Engineer: The target is a DUF3293 domain-containing protein from Alteromonadaceae: MTSVWQLYKDTVFILKQPVSAHLNFAIITACNPNGVILNHSENSLKDKMLQSDILSLNVPYRSITGCSANFCHKEKSWIVAIEKAEAIKLADKYQQNAIFWVEANQLYLTPCRLMAEMYQEEFIGLFNQRIKLSMSEVAY

The starting design is a 66-residue minibinder: SFDEAKTIAELEGMTMDQLIDLRVDVLKELEDPKLSPEDRKNAQRMAKLITKEIKKKMKEEAAAAQ

The two are predicted to dock like this:
């Protein structure tokens, strides 16, 4: 049986345009808190709440979609140019098990909440090798 | 399953602008002919709850202006 941590490590990203290899940012979702699959409209509500929190930070941000390697599971997410510790606080508010941290094109899986008691941050590859460019970046 | 009580509590914490934006997104979801019957049912429930909260906030705003 594949662990949730291993499933997160295989995540790919869908976005409209590439991101500079020199930028540092977090990728955060509000979808499916505690890993419990919610319906589209519930996840839309959570996404609007997270977007509102991000807007109040007055930092650069952009929409992005995280998905499973087979593209069967997609979660609306946000690229946010904030410090890793602040990104973890946001993810905790939305009961997320992990975030992605990108540091100069290096992609990390960063545990949150109870998962942080069992796992440590792990380098999982280069961000630009995990992206797919698409006209539609959001999947419900 | 759709948690109506939690949803209502979360909607009550939103501003009028946020509720209007969310309602637009939910109504756009309902325009998708490929939407599953379960997702359609849940989107319809969400749209009704959002509209109710908008009306509630409008009444509160009108009462406060008096």
């Amino acid at each position: 049986m594949t662990s949730v941590w291993q499933l997160y490590k295989d995540t790919v990203f869908i976005l409209k345009q590439p991101v500079s290899a020199h930028l540092n940012f977090a990728i955060i979702t509000a979808c499916n808190p505690n890993g419990v699959i919610l319906n589209h409209s519930e996840n839309s509500l959570k996404d609007k709440m997270l977007q509102s929190d991000i807007l109040s930070l007055n930092v650069p941000y952009r929409s992005i979609t995280g998905c499973s390697a087979n593209f069967c599971h997609k979660e609306k997410s946000w690229i946010v140019a904030i410090e890793k510790a602040e990104a973890i606080k946001l993810a905790d508010k939305y009961q997320q098990n992990a975030i992605f941290w990108v540091e100069a094109n290096q992609l990390y899986l960063t545990p949150c909440r109870l998962m942080a008691e069992m796992y440590q941050e792990e380098f999982i590859g280069l961000f630009n090798q995990r992206i797919k460019l698409s006209m539609s970046e959001v999947a419900y | 399953s759709f948690d109506e009580a939690k949803t209502i509590a979360e909607l009550e914490g939103m501003t009028m602008d946020q509720l209007i934006d969310l309602r637009v997104d939910v109504l756009k979801e309902l325009e998708d002919p490929k939407l599953s019957p379960e997702d359609r049912k849940n989107a319809q429930r969400m749209a009704k709850l959002i509209t109710k909260e908008i009306k509630k906030k409008m009444k509160e705003e009108a009462a406060a202006a008096q």

Where does it sit?

Analyst: Along a target helix, where hydrophobic Leu45 and Met49 lie among polar residues such as Ser41, Ser44 and Lys48. Every structure and binding outcome here is a prediction, with no measurement behind it.

Engineer: The first step swaps Glu10→Met + Leu22→Glu + Asp39→Ser into the binder. Glu10 touches target Leu45 and Met49 and forms a salt bridge with Lys46. Leu22 rests on target Ser44, Leu45 and Lys48, while Asp39 grazes target Asn39 and His40. Is binding preserved, improved, or reduced?

Analyst: Predicted to be reduced, with no reliable pose. A charge beside target Leu45 may be costly, though no swap is isolated.

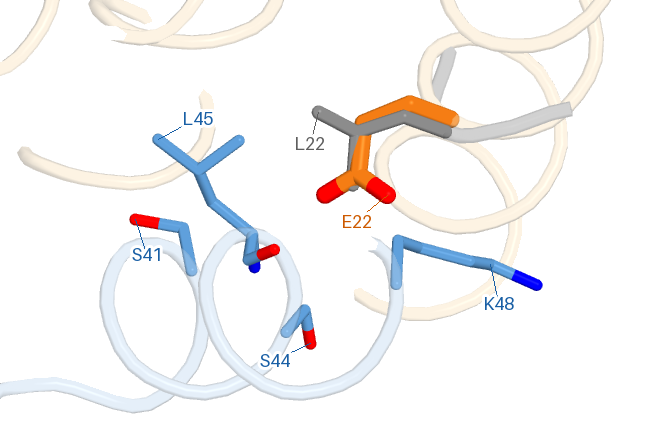
Leu22→Glu overlaid on the earlier pose, with the old side chain gray, the new one orange, and target Ser41, Ser44, Leu45 and Lys48 blue. Here and below, any dashes link polar atoms that lie close in one sampled model; the text goes by what most predictions agree on, which may be fewer bonds.

Engineer: Lys34→Asp changes a loop residue with no steady target contact. Is the variant stronger or weaker than the running best?

Analyst: Neither; it is predicted to bind equivalently. Asp34 also stays clear, and binder Asp3 loses a backbone hydrogen bond to target Glu42. The starting design stays.

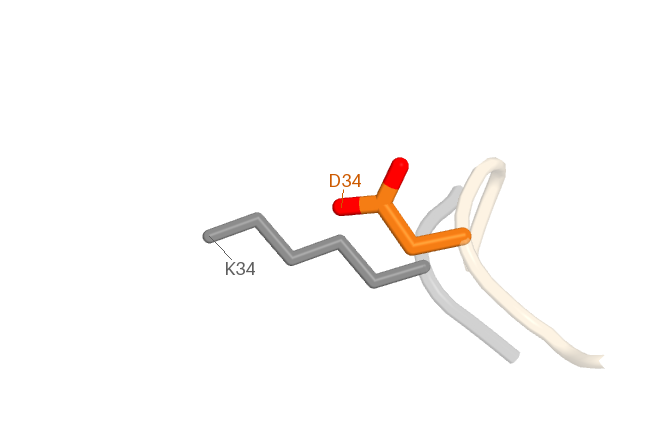
Lys34→Asp, with no target residue close enough to draw.

Engineer: Suppose someone swaps in Met46→Ala, on the third helix, where methionine lies against target Ser41, Glu42 and Leu45. Is that an upgrade?

Analyst: No, a predicted downgrade, and the pose becomes uncertain. Alanine is probably too short to cover that patch.

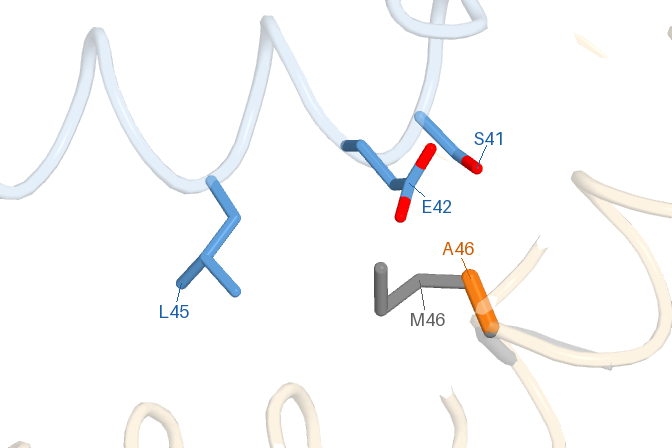
Met46→Ala overlaid on the earlier pose, by target Ser41, Glu42 and Leu45.

Engineer: Binder Phe2, in the opening loop, touches target Glu42. Can I order Phe2→Tyr without losing binding?

Analyst: Yes, binding is expected to hold steady, though the pose is too uncertain to say what the added hydroxyl does. The swap is not kept.

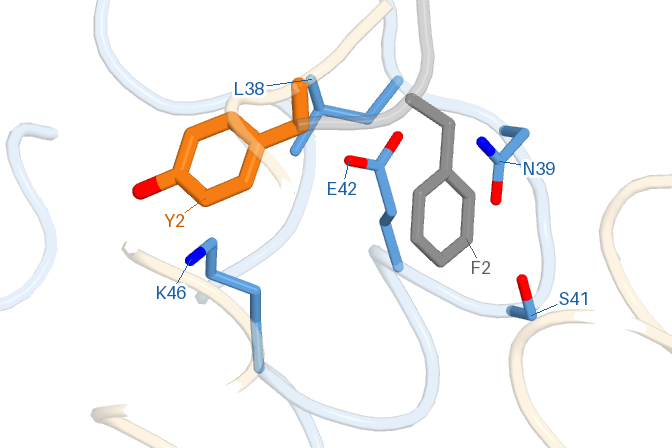
Phe2→Tyr overlaid on the earlier pose, by target Asn39, Glu42 and Lys46.

Engineer: In Phe2→Leu + Lys6→Arg + Leu11→Glu, Phe2 touches target Glu42, Lys6 sits near the like-charged target Lys46, and Leu11 meets target Leu45. What happens to binding?

Analyst: Predicted binding is reduced, without a dependable pose. Arginine keeps the positive charge and glutamate replaces a hydrophobic contact, but the loss could come from any of the three.

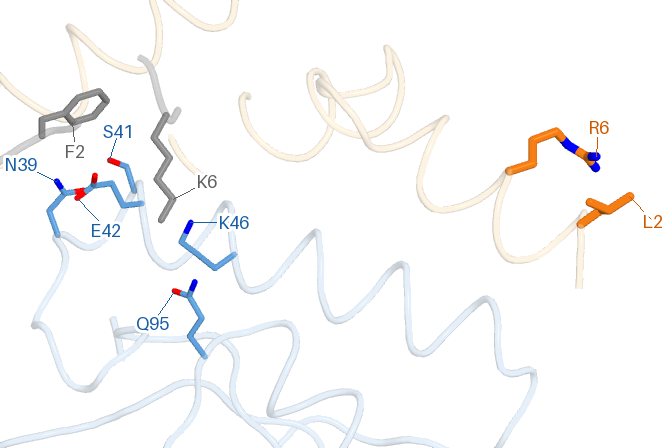
Phe2→Leu + Lys6→Arg overlaid on the earlier pose, by target Glu42 and Lys46.

Engineer: Take Thr7→Ile + Gln18→Ile + Glu29→His. First-helix Thr7 grazes target Glu42 and Leu45, while second-helix Gln18 and Glu29 hydrogen-bond to target Ser52 and His40, respectively. Stronger or weaker?

Analyst: A far stronger binder in the predictions, and the new running best. Ile7 meets target Leu45, and Ile18 covers target Lys48, Gln51 and Ser52. His29 nestles against target Asn39, His40 and Ser41, hydrogen-bonding to that serine's side chain and backbone. Binder Met14, Asp25 and Val26 gain contacts as Phe2, Asp3 and Leu11 lose some. Added packing and hydrogen bonds plausibly share the credit.

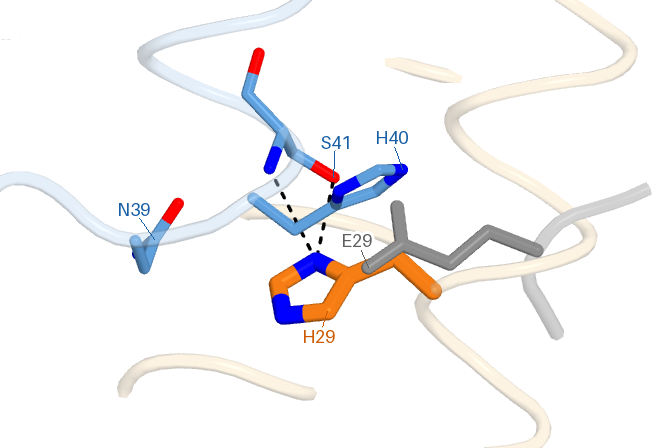
Glu29→His beside target Asn39, His40 and Ser41.

Engineer: Suppose that design takes Leu22→Ala + Val26→Ser + Met46→Glu. Leu22 covers target Ser44, Leu45 and Lys48, Val26 touches target Ser41, and Met46 spans target Ser41 and Leu45. An upgrade?

Analyst: No, a large predicted downgrade, with no clear placement. Shrinking or polarizing three hydrophobic side chains probably strips the middle of the interface.

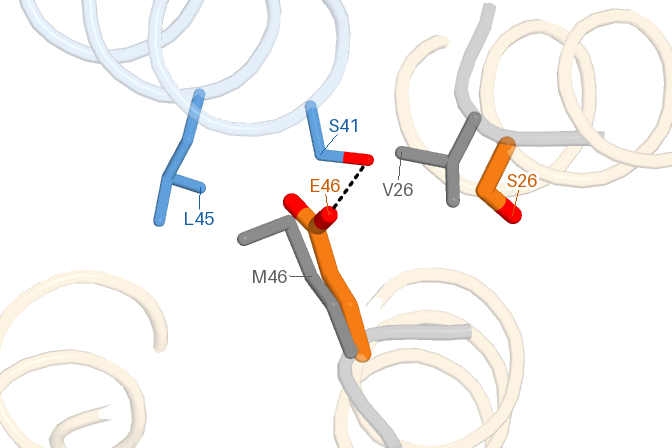
Met46→Glu + Val26→Ser beside target Ser41 and Leu45.

Engineer: Can I safely order Leu22→Met + Asp25→His + Asp39→Asn? Leu22 covers that same patch, Asp25 has a backbone hydrogen bond with target His40, and Asp39 hydrogen-bonds to target Asn39.

Analyst: No, predicted binding drops sharply, and no trustworthy pose emerges. The swaps may disturb both the central fit and the polar contacts around it.

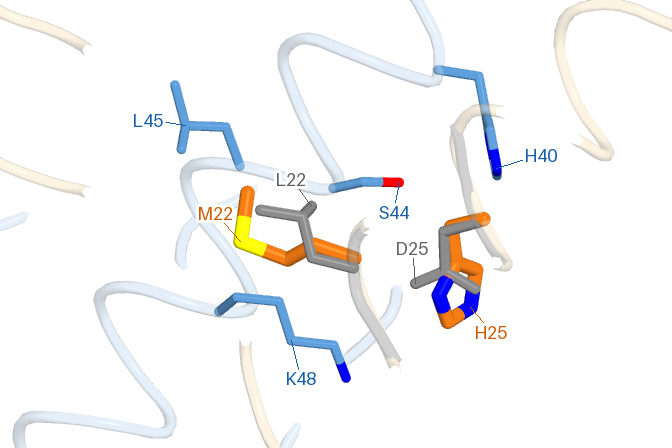
Asp25→His + Leu22→Met overlaid on the earlier pose, by target His40, Ser44, Leu45 and Lys48.

Engineer: Binder Ile7 and Met46 press on target Leu45, which Leu11 only brushes. Is binding preserved, improved, or reduced following Ile7→Asn + Leu11→Phe + Met46→Ile?

Analyst: Greatly reduced, as modelled, with the pose unresolved. Added polarity and altered shapes may spoil the fit around that target leucine.

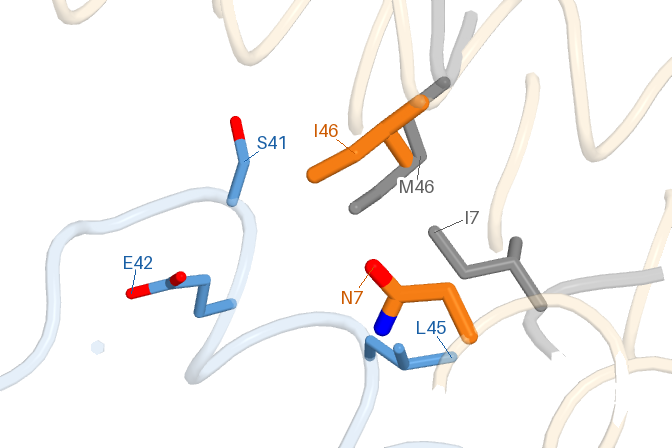
Met46→Ile + Ile7→Asn beside target Ser41, Glu42 and Leu45.

Engineer: Lys28→Glu reverses a second-helix charge that has no steady target contact. A stronger binder or a weaker one?

Analyst: A stronger one by prediction, so it becomes the running best. Glu28 makes no lasting contact either. Binder Asp25 gains packing against target Ser44, and Ile7 loses target Leu45. These contacts don't clearly explain the gain.

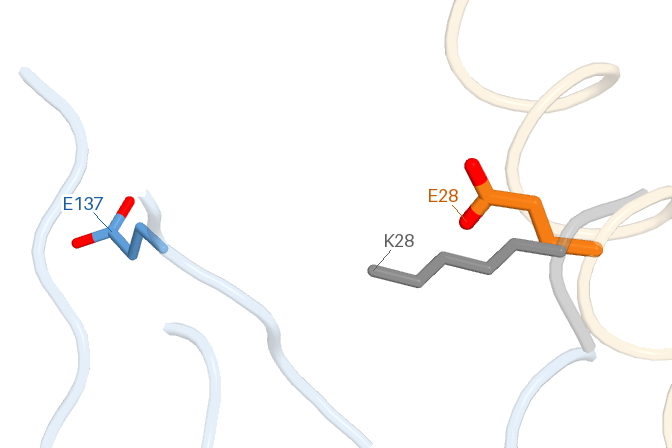
Lys28→Glu with target Glu137.

Engineer: Suppose someone swaps in Leu22→Tyr + Val26→Ser + His29→Tyr. Leu22 sits on target Ser44, Leu45 and Lys48, while Val26 touches target Ser41 and His29 hydrogen-bonds to it. An upgrade?

Analyst: No, more of a wash in the predictions, and not carried forward. Tyr22 keeps the packing and hydrogen-bonds to target Ser44 and the Leu45 backbone. Ser26 loses contact, and Tyr29 touches only target His40. Gains at one spot may offset losses at another.

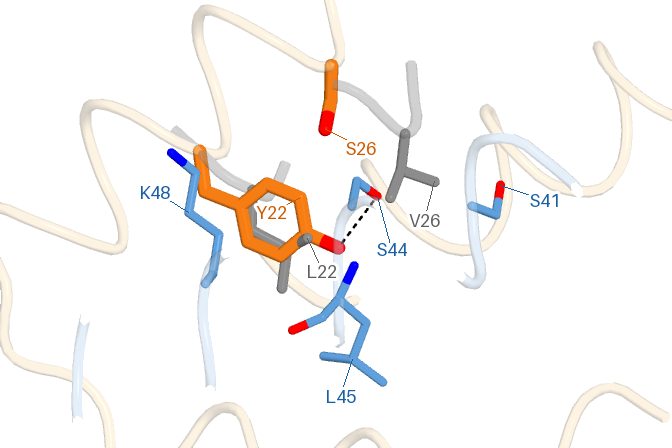
Leu22→Tyr + Val26→Ser beside target Ser41, Ser44, Leu45 and Lys48.

Engineer: Binder Gly13 and Ala43 skim target Ser52 and Ser41, respectively, and loop residue Met14 lies on target Lys48 and Met49. Can I order Gly13→Gln + Met14→Gln + Ala43→Ser without worry?

Analyst: No, binding is expected to fall steeply. Ser43 hydrogen-bonds to target Ser41, but Gln13 has no steady contact, Gln14 only grazes target Met49, and binder Ile18 loses target Lys48 and Gln51. Lost hydrophobic packing probably outweighs the new contacts.

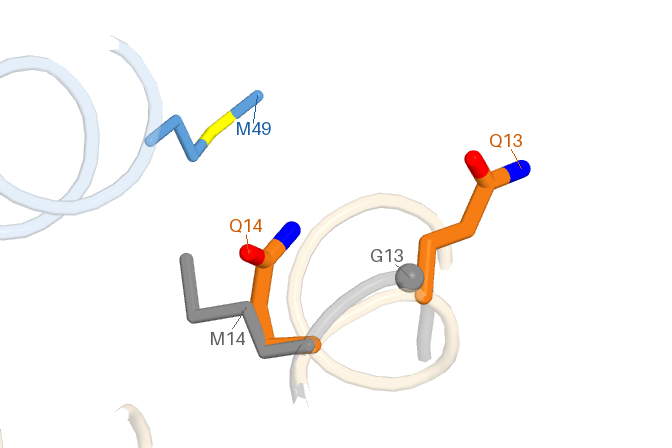
Met14→Gln + Gly13→Gln by target Met49, with the old binder overlaid on the new pose.

Engineer: In His29→Glu + Glu31→Asp + Met46→Leu, His29 contacts target Asn39, His40 and Ser41, Glu31 has no steady partner, and Met46 spans target Ser41 and Leu45. Is binding preserved, improved, or reduced?

Analyst: Reduced, the predictions say. Glu29 hydrogen-bonds to target His40 and Ser41 but misses Asn39, and Leu46 reaches only target Ser41. Hydrogen bonds apparently cannot replace the lost packing here.

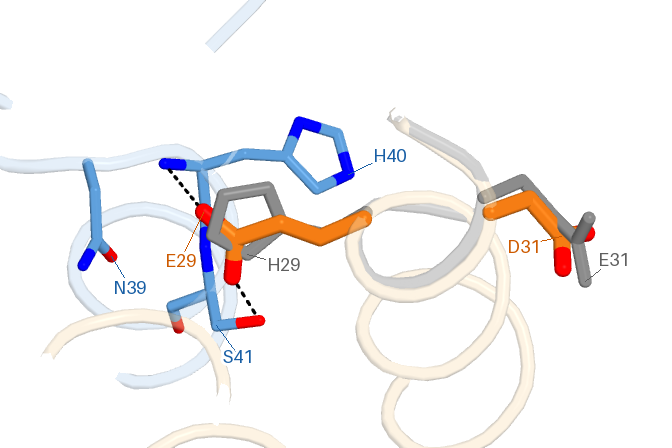
His29→Glu + Glu31→Asp beside target Asn39, His40 and Ser41.

Engineer: Met14→Tyr + Val26→Ser + His29→Asn replaces the methionine on target Lys48 and Met49, and two residues touching target Ser41. Stronger or weaker?

Analyst: Far weaker as computed, with no convincing pose. Ser26 also appears in an equivalent variant, so the other swaps, or the combination, may be responsible.

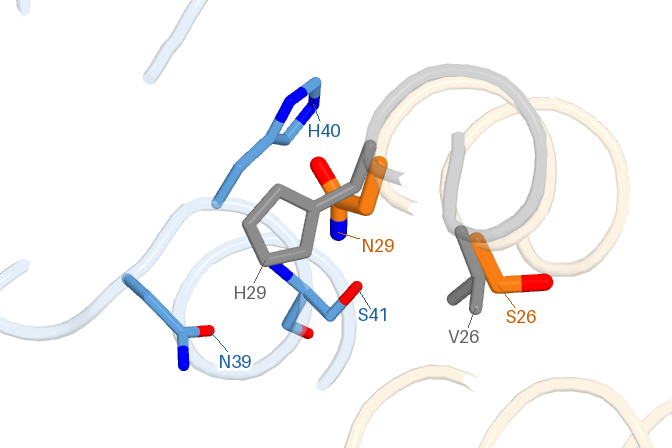
His29→Asn + Val26→Ser overlaid on the earlier pose, by target Asn39, His40 and Ser41.

Engineer: Suppose Leu22→Phe goes in alone, over target Ser44, Leu45 and Lys48. Is that an upgrade?

Analyst: No, a modelled downgrade. Phe22 keeps those partners, but binder Asp25 loses target Ser44 and His29 loses target Asn39. Despite gains elsewhere, the ring may shift its neighbors without offering tyrosine's hydrogen bonds.

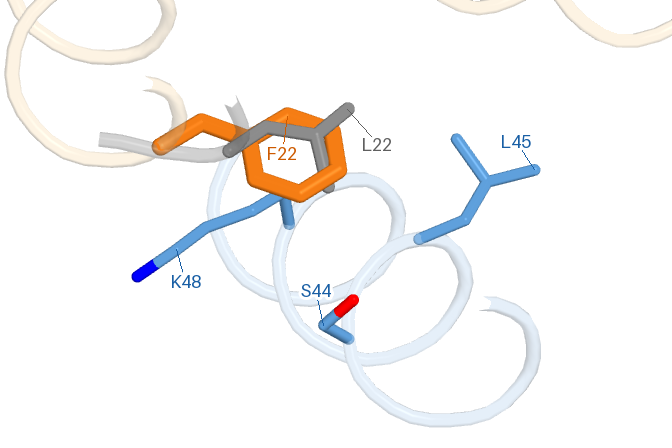
Leu22→Phe beside target Ser44, Leu45 and Lys48.

Engineer: Binder Ile18 covers target Lys48, Gln51 and Ser52. Can I order Ile18→Arg without losing binding?

Analyst: No, predicted binding drops heavily. Arg18 keeps target Gln51 and Ser52 but loses Lys48, and binder His29 loses its bond to the target Ser41 backbone. The lysine's hydrocarbon stem probably suits isoleucine better than another positive charge.

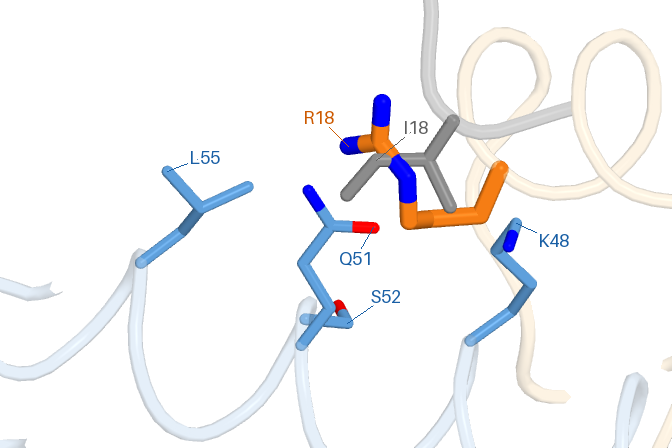
Ile18→Arg beside target Lys48, Gln51, Ser52 and Leu55.

Engineer: Ile8→Thr + Glu31→Gln + Lys34→Asp changes the first helix, second helix and a loop, all at positions without steady target contact. How does binding respond?

Analyst: It is predicted to improve, making this the running best. The new residues also stay off the target, while binder Ile7 regains target Leu45. Any effect seems indirect, and its cause is unclear.

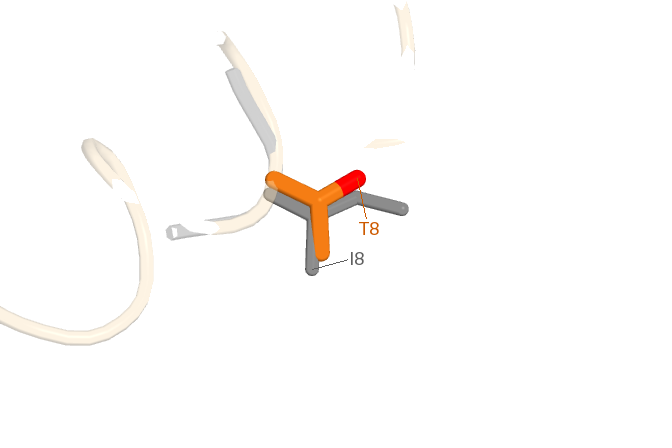
Ile8→Thr, with no target residue close enough to draw.

Engineer: Consider Ile7→Val + Asp25→Lys + Asp34→Lys. Ile7 touches target Leu45, Asp25 now hydrogen-bonds to target Ser44 and Tyr140, and Asp34 has no steady partner. Stronger or weaker?

Analyst: Far weaker by prediction, with no settled pose. Lys25 may forfeit those bonds and repel target Lys48, though the other swaps could contribute.

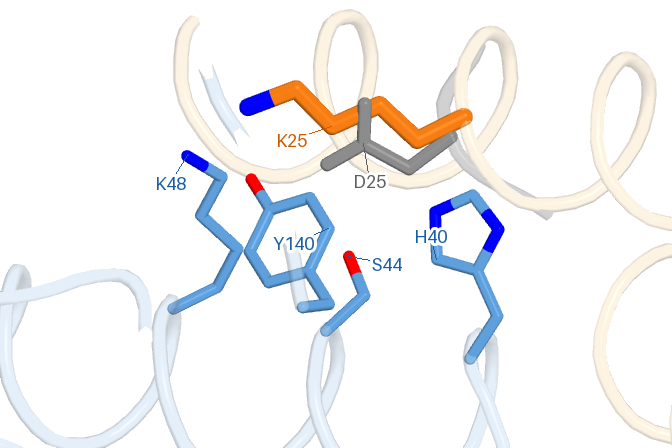
Asp25→Lys overlaid on the earlier pose, by target His40, Ser44, Lys48 and Tyr140.

Engineer: Which design is best overall?

Analyst: The one carrying Thr7→Ile + Ile8→Thr + Gln18→Ile + Lys28→Glu + Glu29→His + Glu31→Gln + Lys34→Asp. It has a confidently modelled interface and is predicted to bind far better than the start: SFDEAKITAELEGMTMDILIDLRVDVLEHLQDPDLSPEDRKNAQRMAKLITKEIKKKMKEEAAAAQ

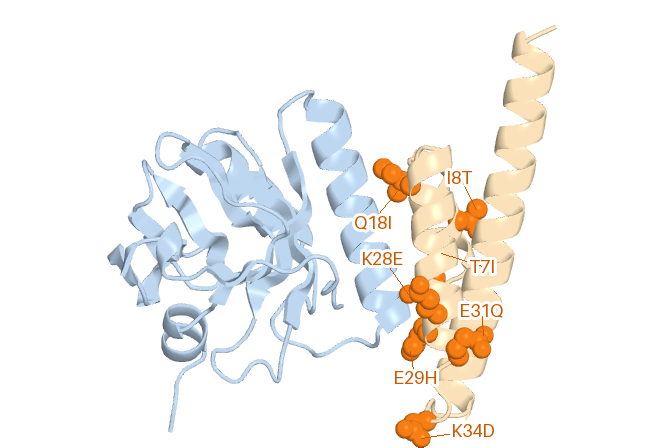
The final complex, with the target pale blue, the binder pale orange, and side chains that differ from the start as orange spheres.

Engineer: What does this target want from a binder?

Analyst: The predictions favor hydrophobic cover along its helix: binder Ile7, Leu22 and Met46 around target Leu45, Met14 on target Met49, and Ile18 against target Lys48. They favor polar partners alongside, with binder His29 bonding to target Ser41, Asp25 to target Ser44 and Tyr140, and Asp39 to target Asn39.

Single swaps argue against alanine at binder position 46, phenylalanine at 22 and especially arginine at 18. Combined swaps suggest, less certainly, avoiding glutamine or tyrosine at 14, small or charged residues at 22, and histidine or lysine at 25.